# Side-chain preferences of a minibinder on a helical target surface

The surface covered by the binder included a helical stretch rich in aromatic and aliphatic side chains, bordered by more polar loops and strands. It belonged to the Activator of Hsp90 ATPase homologue 1/2-like C-terminal domain-containing protein from Bacillaceae.

Target sequence: MKEIQCYRFESEIEADIDLVFECLNKDQHVLKWNTQIIENHYDGAESDLKEGSMFTTRQKIGKKVYELQAVYSKYDPPFYAVVETKTKEGISRTEYILEILPEGTKFIANVTLIPSNWIYKLVTNMMKWSFKYVYDEQFNQYIEYIYQVEYERR

Starting 64-residue, three-helix minibinder: SVQEVFAQASREMYDAANRIVAASGSLSDEEIVRRLIEAFKRIFPGAAKEGSRIARERLRRRLQ

Here is the predicted structure of the unmutated complex.
């Protein structure tokens, strides 16, 4: 089925690209700013991540704990990463694009769903507005975390 | 790892959708949409009008 653009975040972050990507990708950082993720499990060391690497993420969403398997379908640090998860509603895909700027990093996150049927397509279109309210706040927390790390290192 | 993003607010609605999908073989498209709208109104009462409008428009397009 045709993919649905669910969410897009874009910001210019006043930090170098390596720090921006590190805070996005390493659990030592991610678990501090992302309040939903309980833990991630890798098929090896986190340092061995590459295109095709799989991991399981456990997240608390409301009162429930969900366990999801994800794959890095693209991995080109610090510039580009794509993770995909297969669910009943379809294949969700999160694409991260980072570009060097004269005084920082351009950060883009794109979230899409390829729905598995017309019912999940309809539900996703009814709820697209909710992604913005939740994830704008979450990425703002990520950005504030980056600035805190940068301040503490200097 | 980088985060695969799905909104927490959406999981209750997808759980309701899962139950409707499981029953869908015995339901018309119109009844499926009606049940989806009722679930949406329960879960997102502040967005009930807009969600209903979207659902009916998408059903109309599907039936064309």
């Amino acid at each position: 089925m045709k993919e649905i653009q669910c969410y897009r975040f874009e910001s210019e972050i006043e930090a170098d690209i390596d720090l921006v990507f590190e805070c996005l990708n390493k659990d030592q950082h991610v678990l501090k700013w992302n309040t939903q993720i309980i833990e991630n499990h890798y098929d090896g060391a986190e340092s061995d991540l590459k295109e095709g690497s799989m991991f399981t993420t456990r997240q608390k969403i409301g009162k429930k704990v969900y366990e999801l398997q994800a794959v890095y379908s693209k991995y080109d640090p610090p510039f580009y990463a794509v993770v995909e998860t297969k669910t009943k509603e379809g294949i969700s895909r999160t694409e991260y694009i980072l570009e060097i700027l004269p005084e920082g990093t351009k950060f883009i996150a794109n979230v899409t769903l390829i729905p598995s049927n017309w019912i999940y397509k309809l539900v996703t279109n009814m709820m697209k507005w909710s992604f913005k309210y939740v994830y704008d706040e979450q990425f703002n927390q990520y950005i504030e975390y980056i600035y805190q790390v940068e301040y503490e290192r200097r | 790892s980088v985060q695969e993003v799905f909104a927490q607010a959406s999981r209750e609605m997808y759980d309701a959708a899962n139950r409707i999908v499981a029953a869908s073989g015995s339901l018309s498209d119109e009844e499926i949409v009606r049940r989806l709208i009722e679930a949406f109104k329960r879960i997102f009462p502040g967005a009930a009008k807009e969600g209903s409008r979207i659902a009916r428009e998408r059903l109309r397009r599907r039936l064309q």

All structures and outcomes came from computation, not experiment. Each mutant was built on and compared with the baseline, the best design up to that point.

## S1Y and V21D

Carrying S1Y and V21D, the binder was predicted to bind more strongly than the starting design. Tyr1 kept serine's backbone hydrogen bonds to target Asn25 and Asp27 and also reached Glu46 and Leu49. In helix 1, Asp21 retained valine's contacts with target Ile119 and Tyr120 while adding hydrogen bonds to Asn117 and Tyr120. Either edit could have helped, and both were kept.

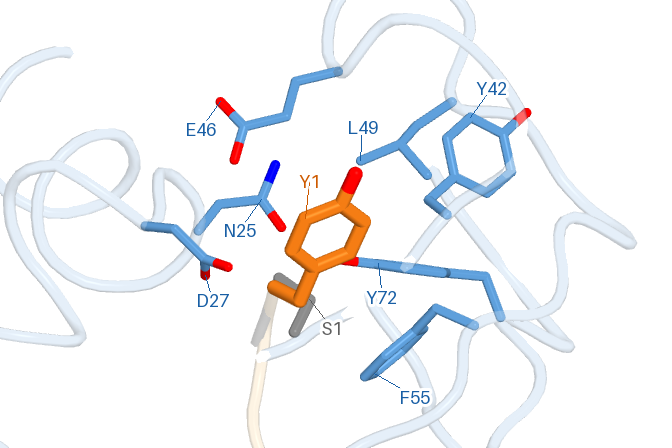
S1Y is shown near target Asn25, Asp27 and Tyr42, with the old side chain gray, the new one orange and target residues blue. Here and below, any dashes link polar atoms that lie close in one sampled model; the description keeps to bonds found in a majority of the models.

## Y1Q and A7L

Against the baseline, the Y1Q/A7L mutant lost on predicted affinity. Gln1 gave up the ring's contacts with target Tyr42, Glu46 and Leu49, which may have outweighed the larger Leu7 reaching target Leu113 and Phe131.

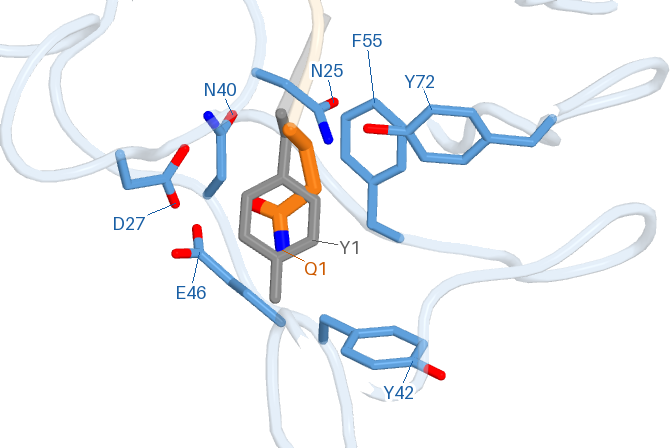
Y1Q is shown with target Asn40, Tyr42 and Phe55.

## V5Y and S10I

With V5Y and S10I, modelled affinity improved, and both edits were kept. Ser10 had touched only target Met127, whereas the more hydrophobic Ile10 also met Ser130 and Phe131. Val5 had lain against target Val111, Tyr135 and Phe139, but Tyr5 found no stable partner. The binder shifted, releasing Tyr1 from target Asn25 and Asp27 and bringing the start of helix 1 against target Tyr133, Val134 and Glu137.

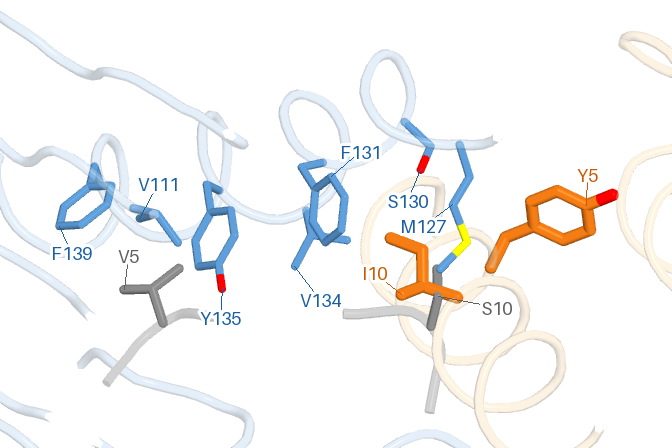
V5Y and S10I are shown with target Met127, Phe131 and Tyr135.

## A17K and N18Y

A17K and N18Y were expected to lower affinity sharply. In helix 1, Ala17 had fitted against target Tyr120 and Val123, and Asn18 had hydrogen-bonded to that tyrosine. The mutant could not be placed reliably, so crowding by the larger side chains remained an inference.

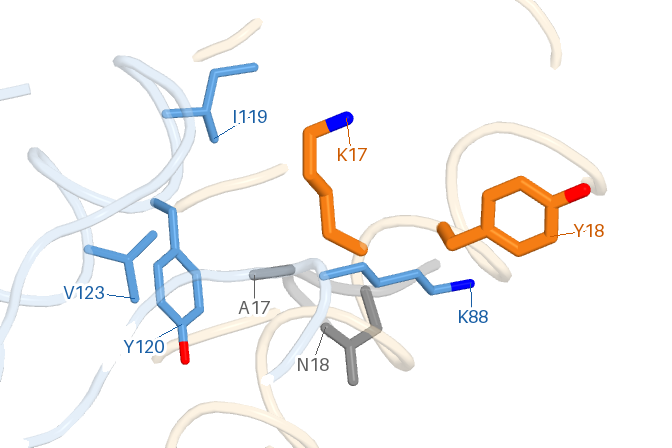
A17K and N18Y are shown with target Lys88, Tyr120 and Val123.

## F44E and A47V

The loop edits F44E and A47V were a predicted setback for binding. Phe44 had rested against target Met127 and Trp129, whereas Glu44 hydrogen-bonded to target Ser130. Val47 only grazed target Trp129, alanine's former partner, and the binder shifted. A carboxylate probably made a poor cover for this hydrophobic patch.

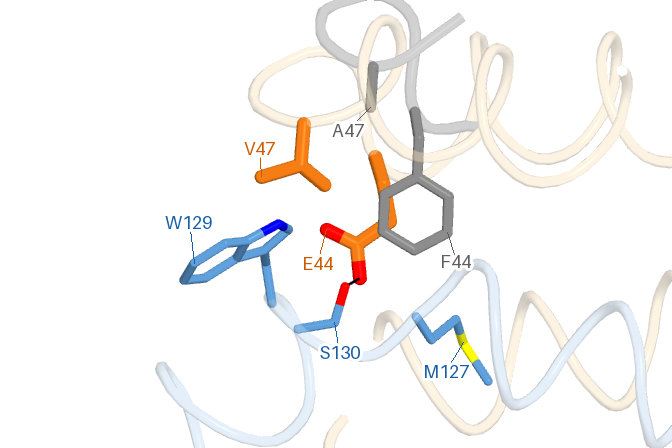
F44E and A47V are shown with target Met127, Trp129 and Ser130.

## Q3R and R62E

All told, the Q3R/R62E mutant was modelled to bind much like the baseline, which stood. Arg3 kept glutamine's contacts with target Val134 and Glu137 and added a hydrogen bond to Thr35. In helix 3, Glu62 lost arginine's contact with target Trp118. These effects were perhaps small or offsetting.

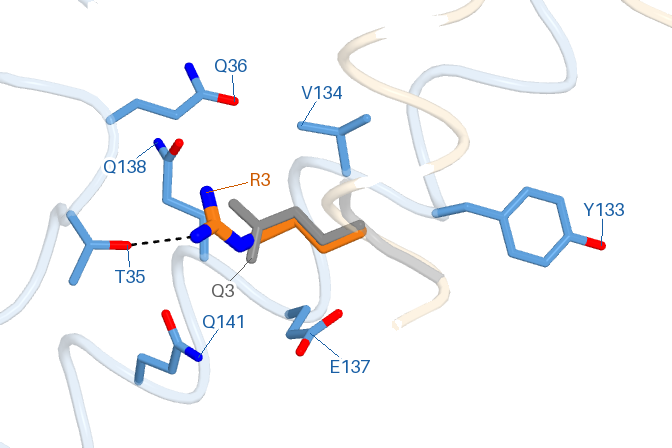
Q3R is shown with target Thr35, Val134 and Glu137.

## Q3Y and R62M

Carrying Q3Y and R62M, the binder was predicted to match the baseline, and neither edit was kept. Tyr3 added a hydrogen bond to target Gln36, without evident benefit, while Met62 took over arginine's contact with target Trp118.

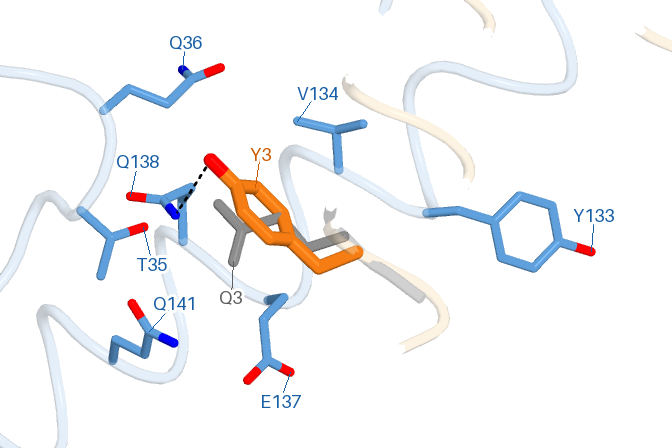
Q3Y is shown with target Gln36, Val134 and Glu137.

## Y14W and A17W

Against the baseline, the Y14W/A17W mutant lost heavily on computed affinity. Tyr14 had contacted target Glu89, Val123 and Met127 and hydrogen-bonded to Thr124. No dependable arrangement emerged for the mutant. Two indoles a helical turn apart may have been too bulky here, especially where alanine had sat.

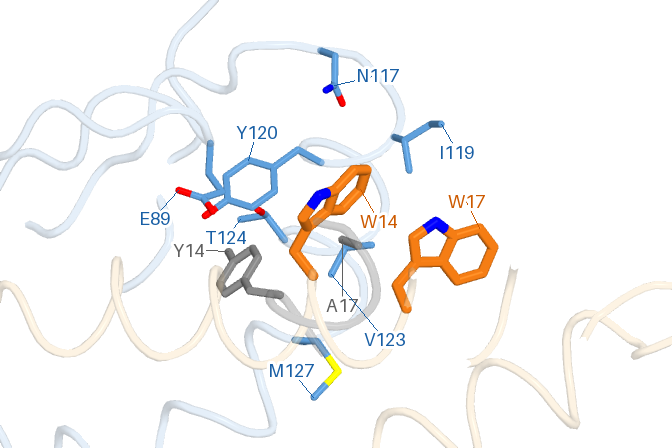
Y14W and A17W are shown with target Tyr120, Val123 and Thr124.

## A55L and R58K

With A55L and R58K, predicted affinity was retained, and the baseline stood. Ala55 had touched target Leu122 and Met126, and Arg58 had touched target Leu122 and Asn125. Neither replacement held a steady contact, and binder Ile54 and Arg62 also lost partners. The contacts did not explain the tie.

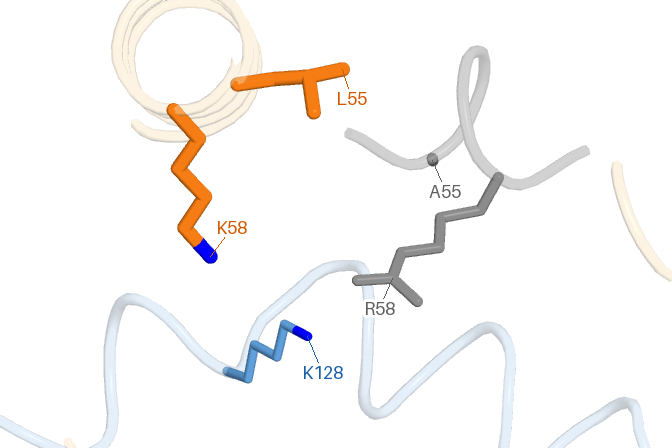
A55L and R58K are shown with target Lys128, the old binder overlaid on the new pose.

## F6I and F44N

F6I and F44N were expected to lower affinity. Phe6 had lain along target Trp129, Ser130 and Tyr133, but the binder shifted and Ile6 met target Gln36 and Ile61. Asn44 lost the ring's contacts with target Met127 and Trp129. This second decline with a polar residue at position 44 suggested that its hydrophobic ring mattered.

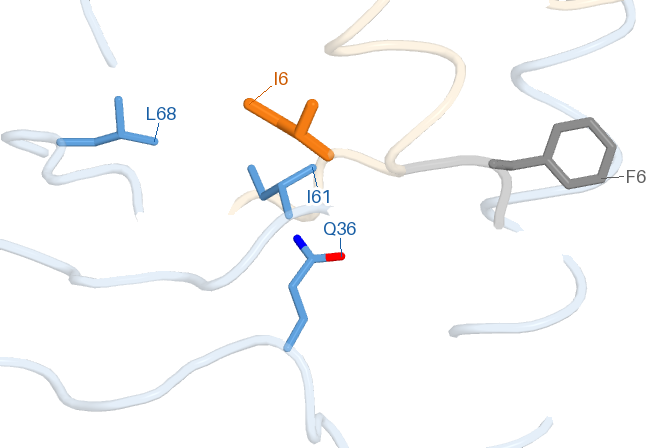
F6I is shown with target Gln36, Ile61 and Leu68, the old binder overlaid on the new pose.

## Y1S and R58E

Y1S and R58E were a predicted gain for binding, and both entered the baseline. Tyr1 by now only brushed target Glu137, so restoring serine probably cost little. Arg58 had sat near the similarly positive target Lys121. Glu58 removed that pairing while still touching target Leu122, making relief of repulsion a plausible explanation.

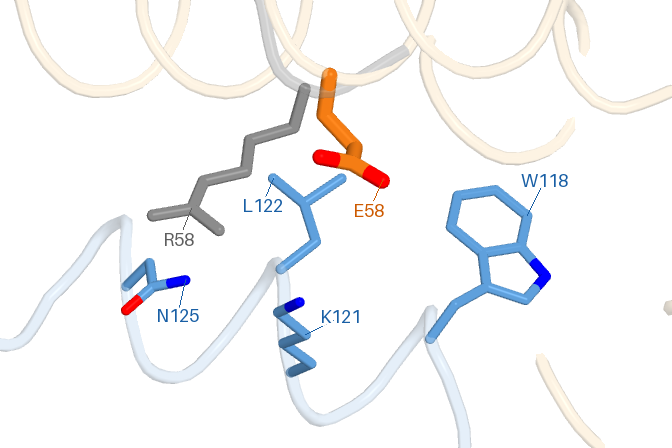
R58E is shown with target Lys121, Leu122 and Asn125.

## Q3Y and D15W

All told, the Q3Y/D15W mutant was computed to bind about as well as the baseline and was not kept. Tyr3 again hydrogen-bonded to target Gln36, and Trp15 leaned on target Lys64, which aspartate had scarcely reached. Losses elsewhere, including binder Arg11's contact with target Tyr66, may have offset these additions.

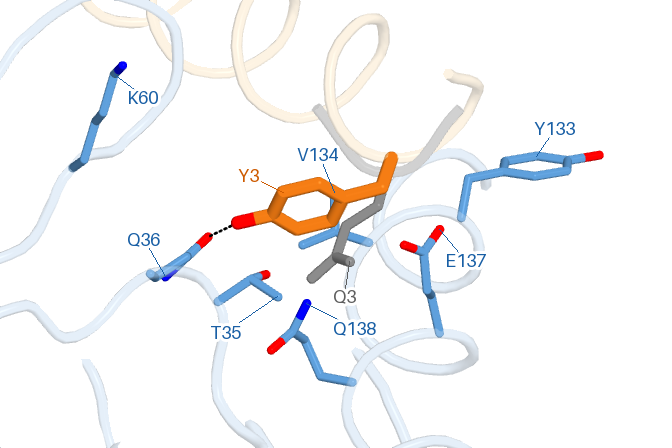
Q3Y is shown with target Gln36, Glu137 and Gln138.

## S24F and R62I

Carrying S24F and R62I, the binder was predicted to be weaker than the baseline. Phe24 reached target Trp118, unlike serine, and Ile62 preserved arginine's contact with that ring. The cost may have been indirect: binder Arg61 approached the like-charged target Lys121, and binder Ala17 parted from target Val123.

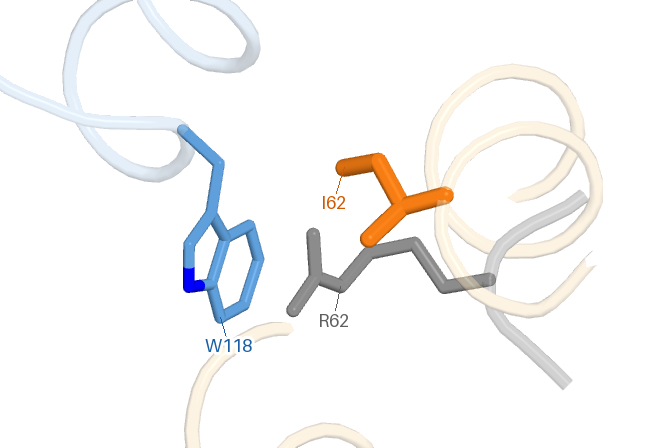
R62I is shown with target Trp118.

## F6T and E58I

Against the baseline, the F6T/E58I mutant tied on modelled affinity and was not kept. Thr6 lost target Trp129 but retained Ser130 and Tyr133 and gained Val134. Ile58 touched target Leu122 and Asn125 without restoring a positive charge. Neither the ring nor the carboxylate appeared essential.

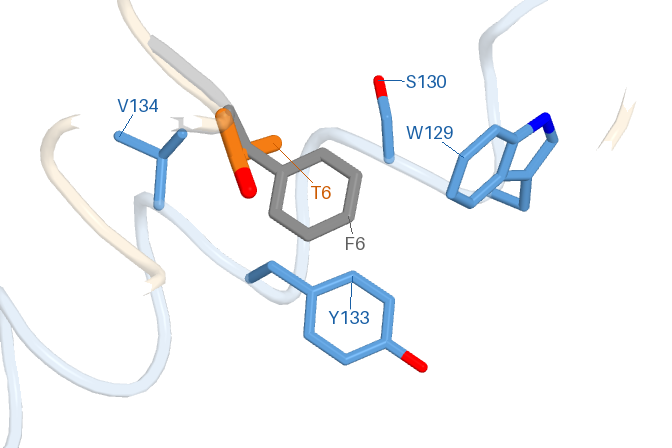
F6T is shown with target Trp129, Ser130 and Tyr133.

## A47G and A55R

With A47G and A55R, predicted affinity diminished. Gly47 lacked the methyl group that had met target Trp129, while Arg55 lost target Met126 and only skimmed Leu122. Since Leu55 had shed the same contacts in a tied mutant, the glycine or the added positive charge seemed the likelier cause.

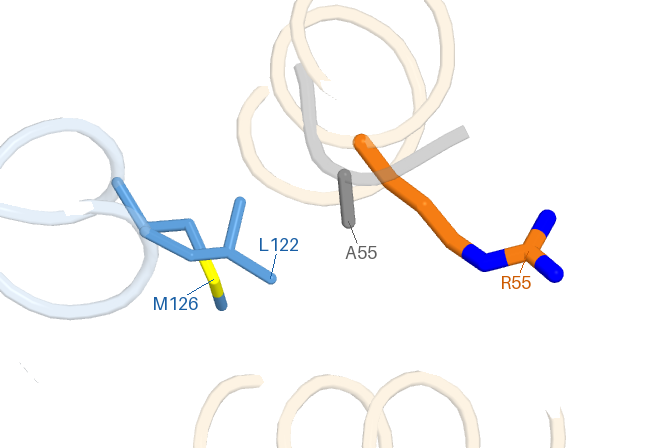
A55R is shown with target Leu122 and Met126.

## I10Q and G51A

I10Q and G51A were expected to leave affinity intact, and the baseline stood. Gln10 kept isoleucine's contacts with target Met127 and Phe131 and hydrogen-bonded to Ser130, suggesting that a polar tip was tolerated. Ala51 settled against target Met126, which glycine had hardly reached.

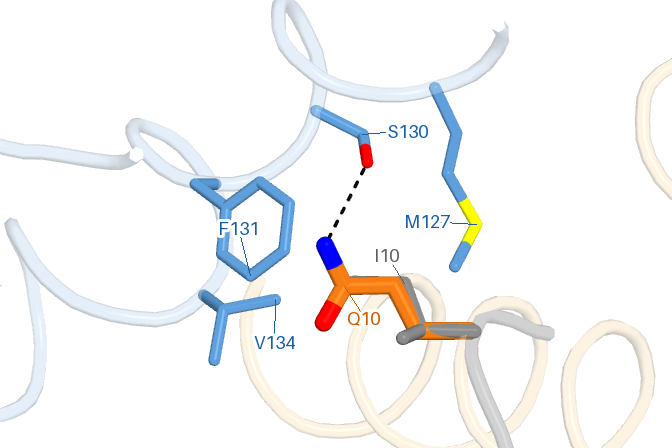
I10Q is shown with target Met127, Ser130 and Phe131.

## I10Y and Y14N

I10Y and Y14N were a predicted loss for binding. Tyr10 took over Tyr14's hydrogen bond to target Thr124, but the short Asn14 no longer covered target Val123 and Met127. Preserving the polar link apparently could not replace that packing.

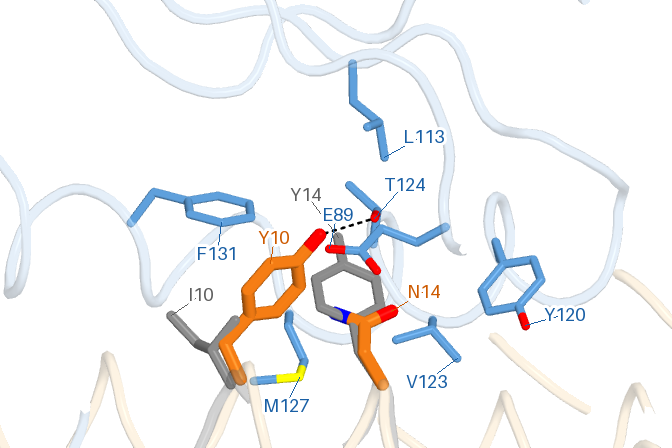
I10Y and Y14N are shown with target Val123, Thr124 and Met127.

## What the target wanted from a binder

The best design carried V5Y, S10I, V21D and R58E, and its predicted binding was far better than that of the start.

Final sequence: SVQEYFAQAIREMYDAANRIDAASGSLSDEEIVRRLIEAFKRIFPGAAKEGSRIAREELRRRLQ

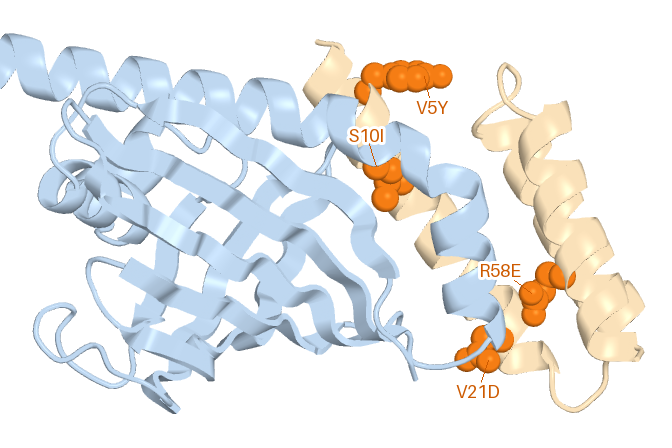
The final complex is shown with the target pale blue, the binder pale orange and side chains differing from the start as orange spheres.

Because edits came in pairs, individual preferences remained inferences. The predictions favored a binder whose helix 1 fitted closely along the target from Tyr120 to Phe131. That helix offered isoleucine or glutamine at position 10, tyrosine at 14, a small alanine at 17, and short hydrogen-bonding side chains at 18 and 21. In the binder's loop, the predictions favored hydrophobic Phe44 and compact Ala47 against target Trp129. Helix 2 contributed Ile32, Val33, Leu36 and Phe40, which were never varied.

Binder positions 3 and 62 seemed more tolerant, and extra hydrogen bonds at position 3 brought no evident gain. The predictions favored glutamate or isoleucine at position 58, and argued against positive charge near target Lys121, bulk around binder Ala17 and polar replacements for binder Phe44.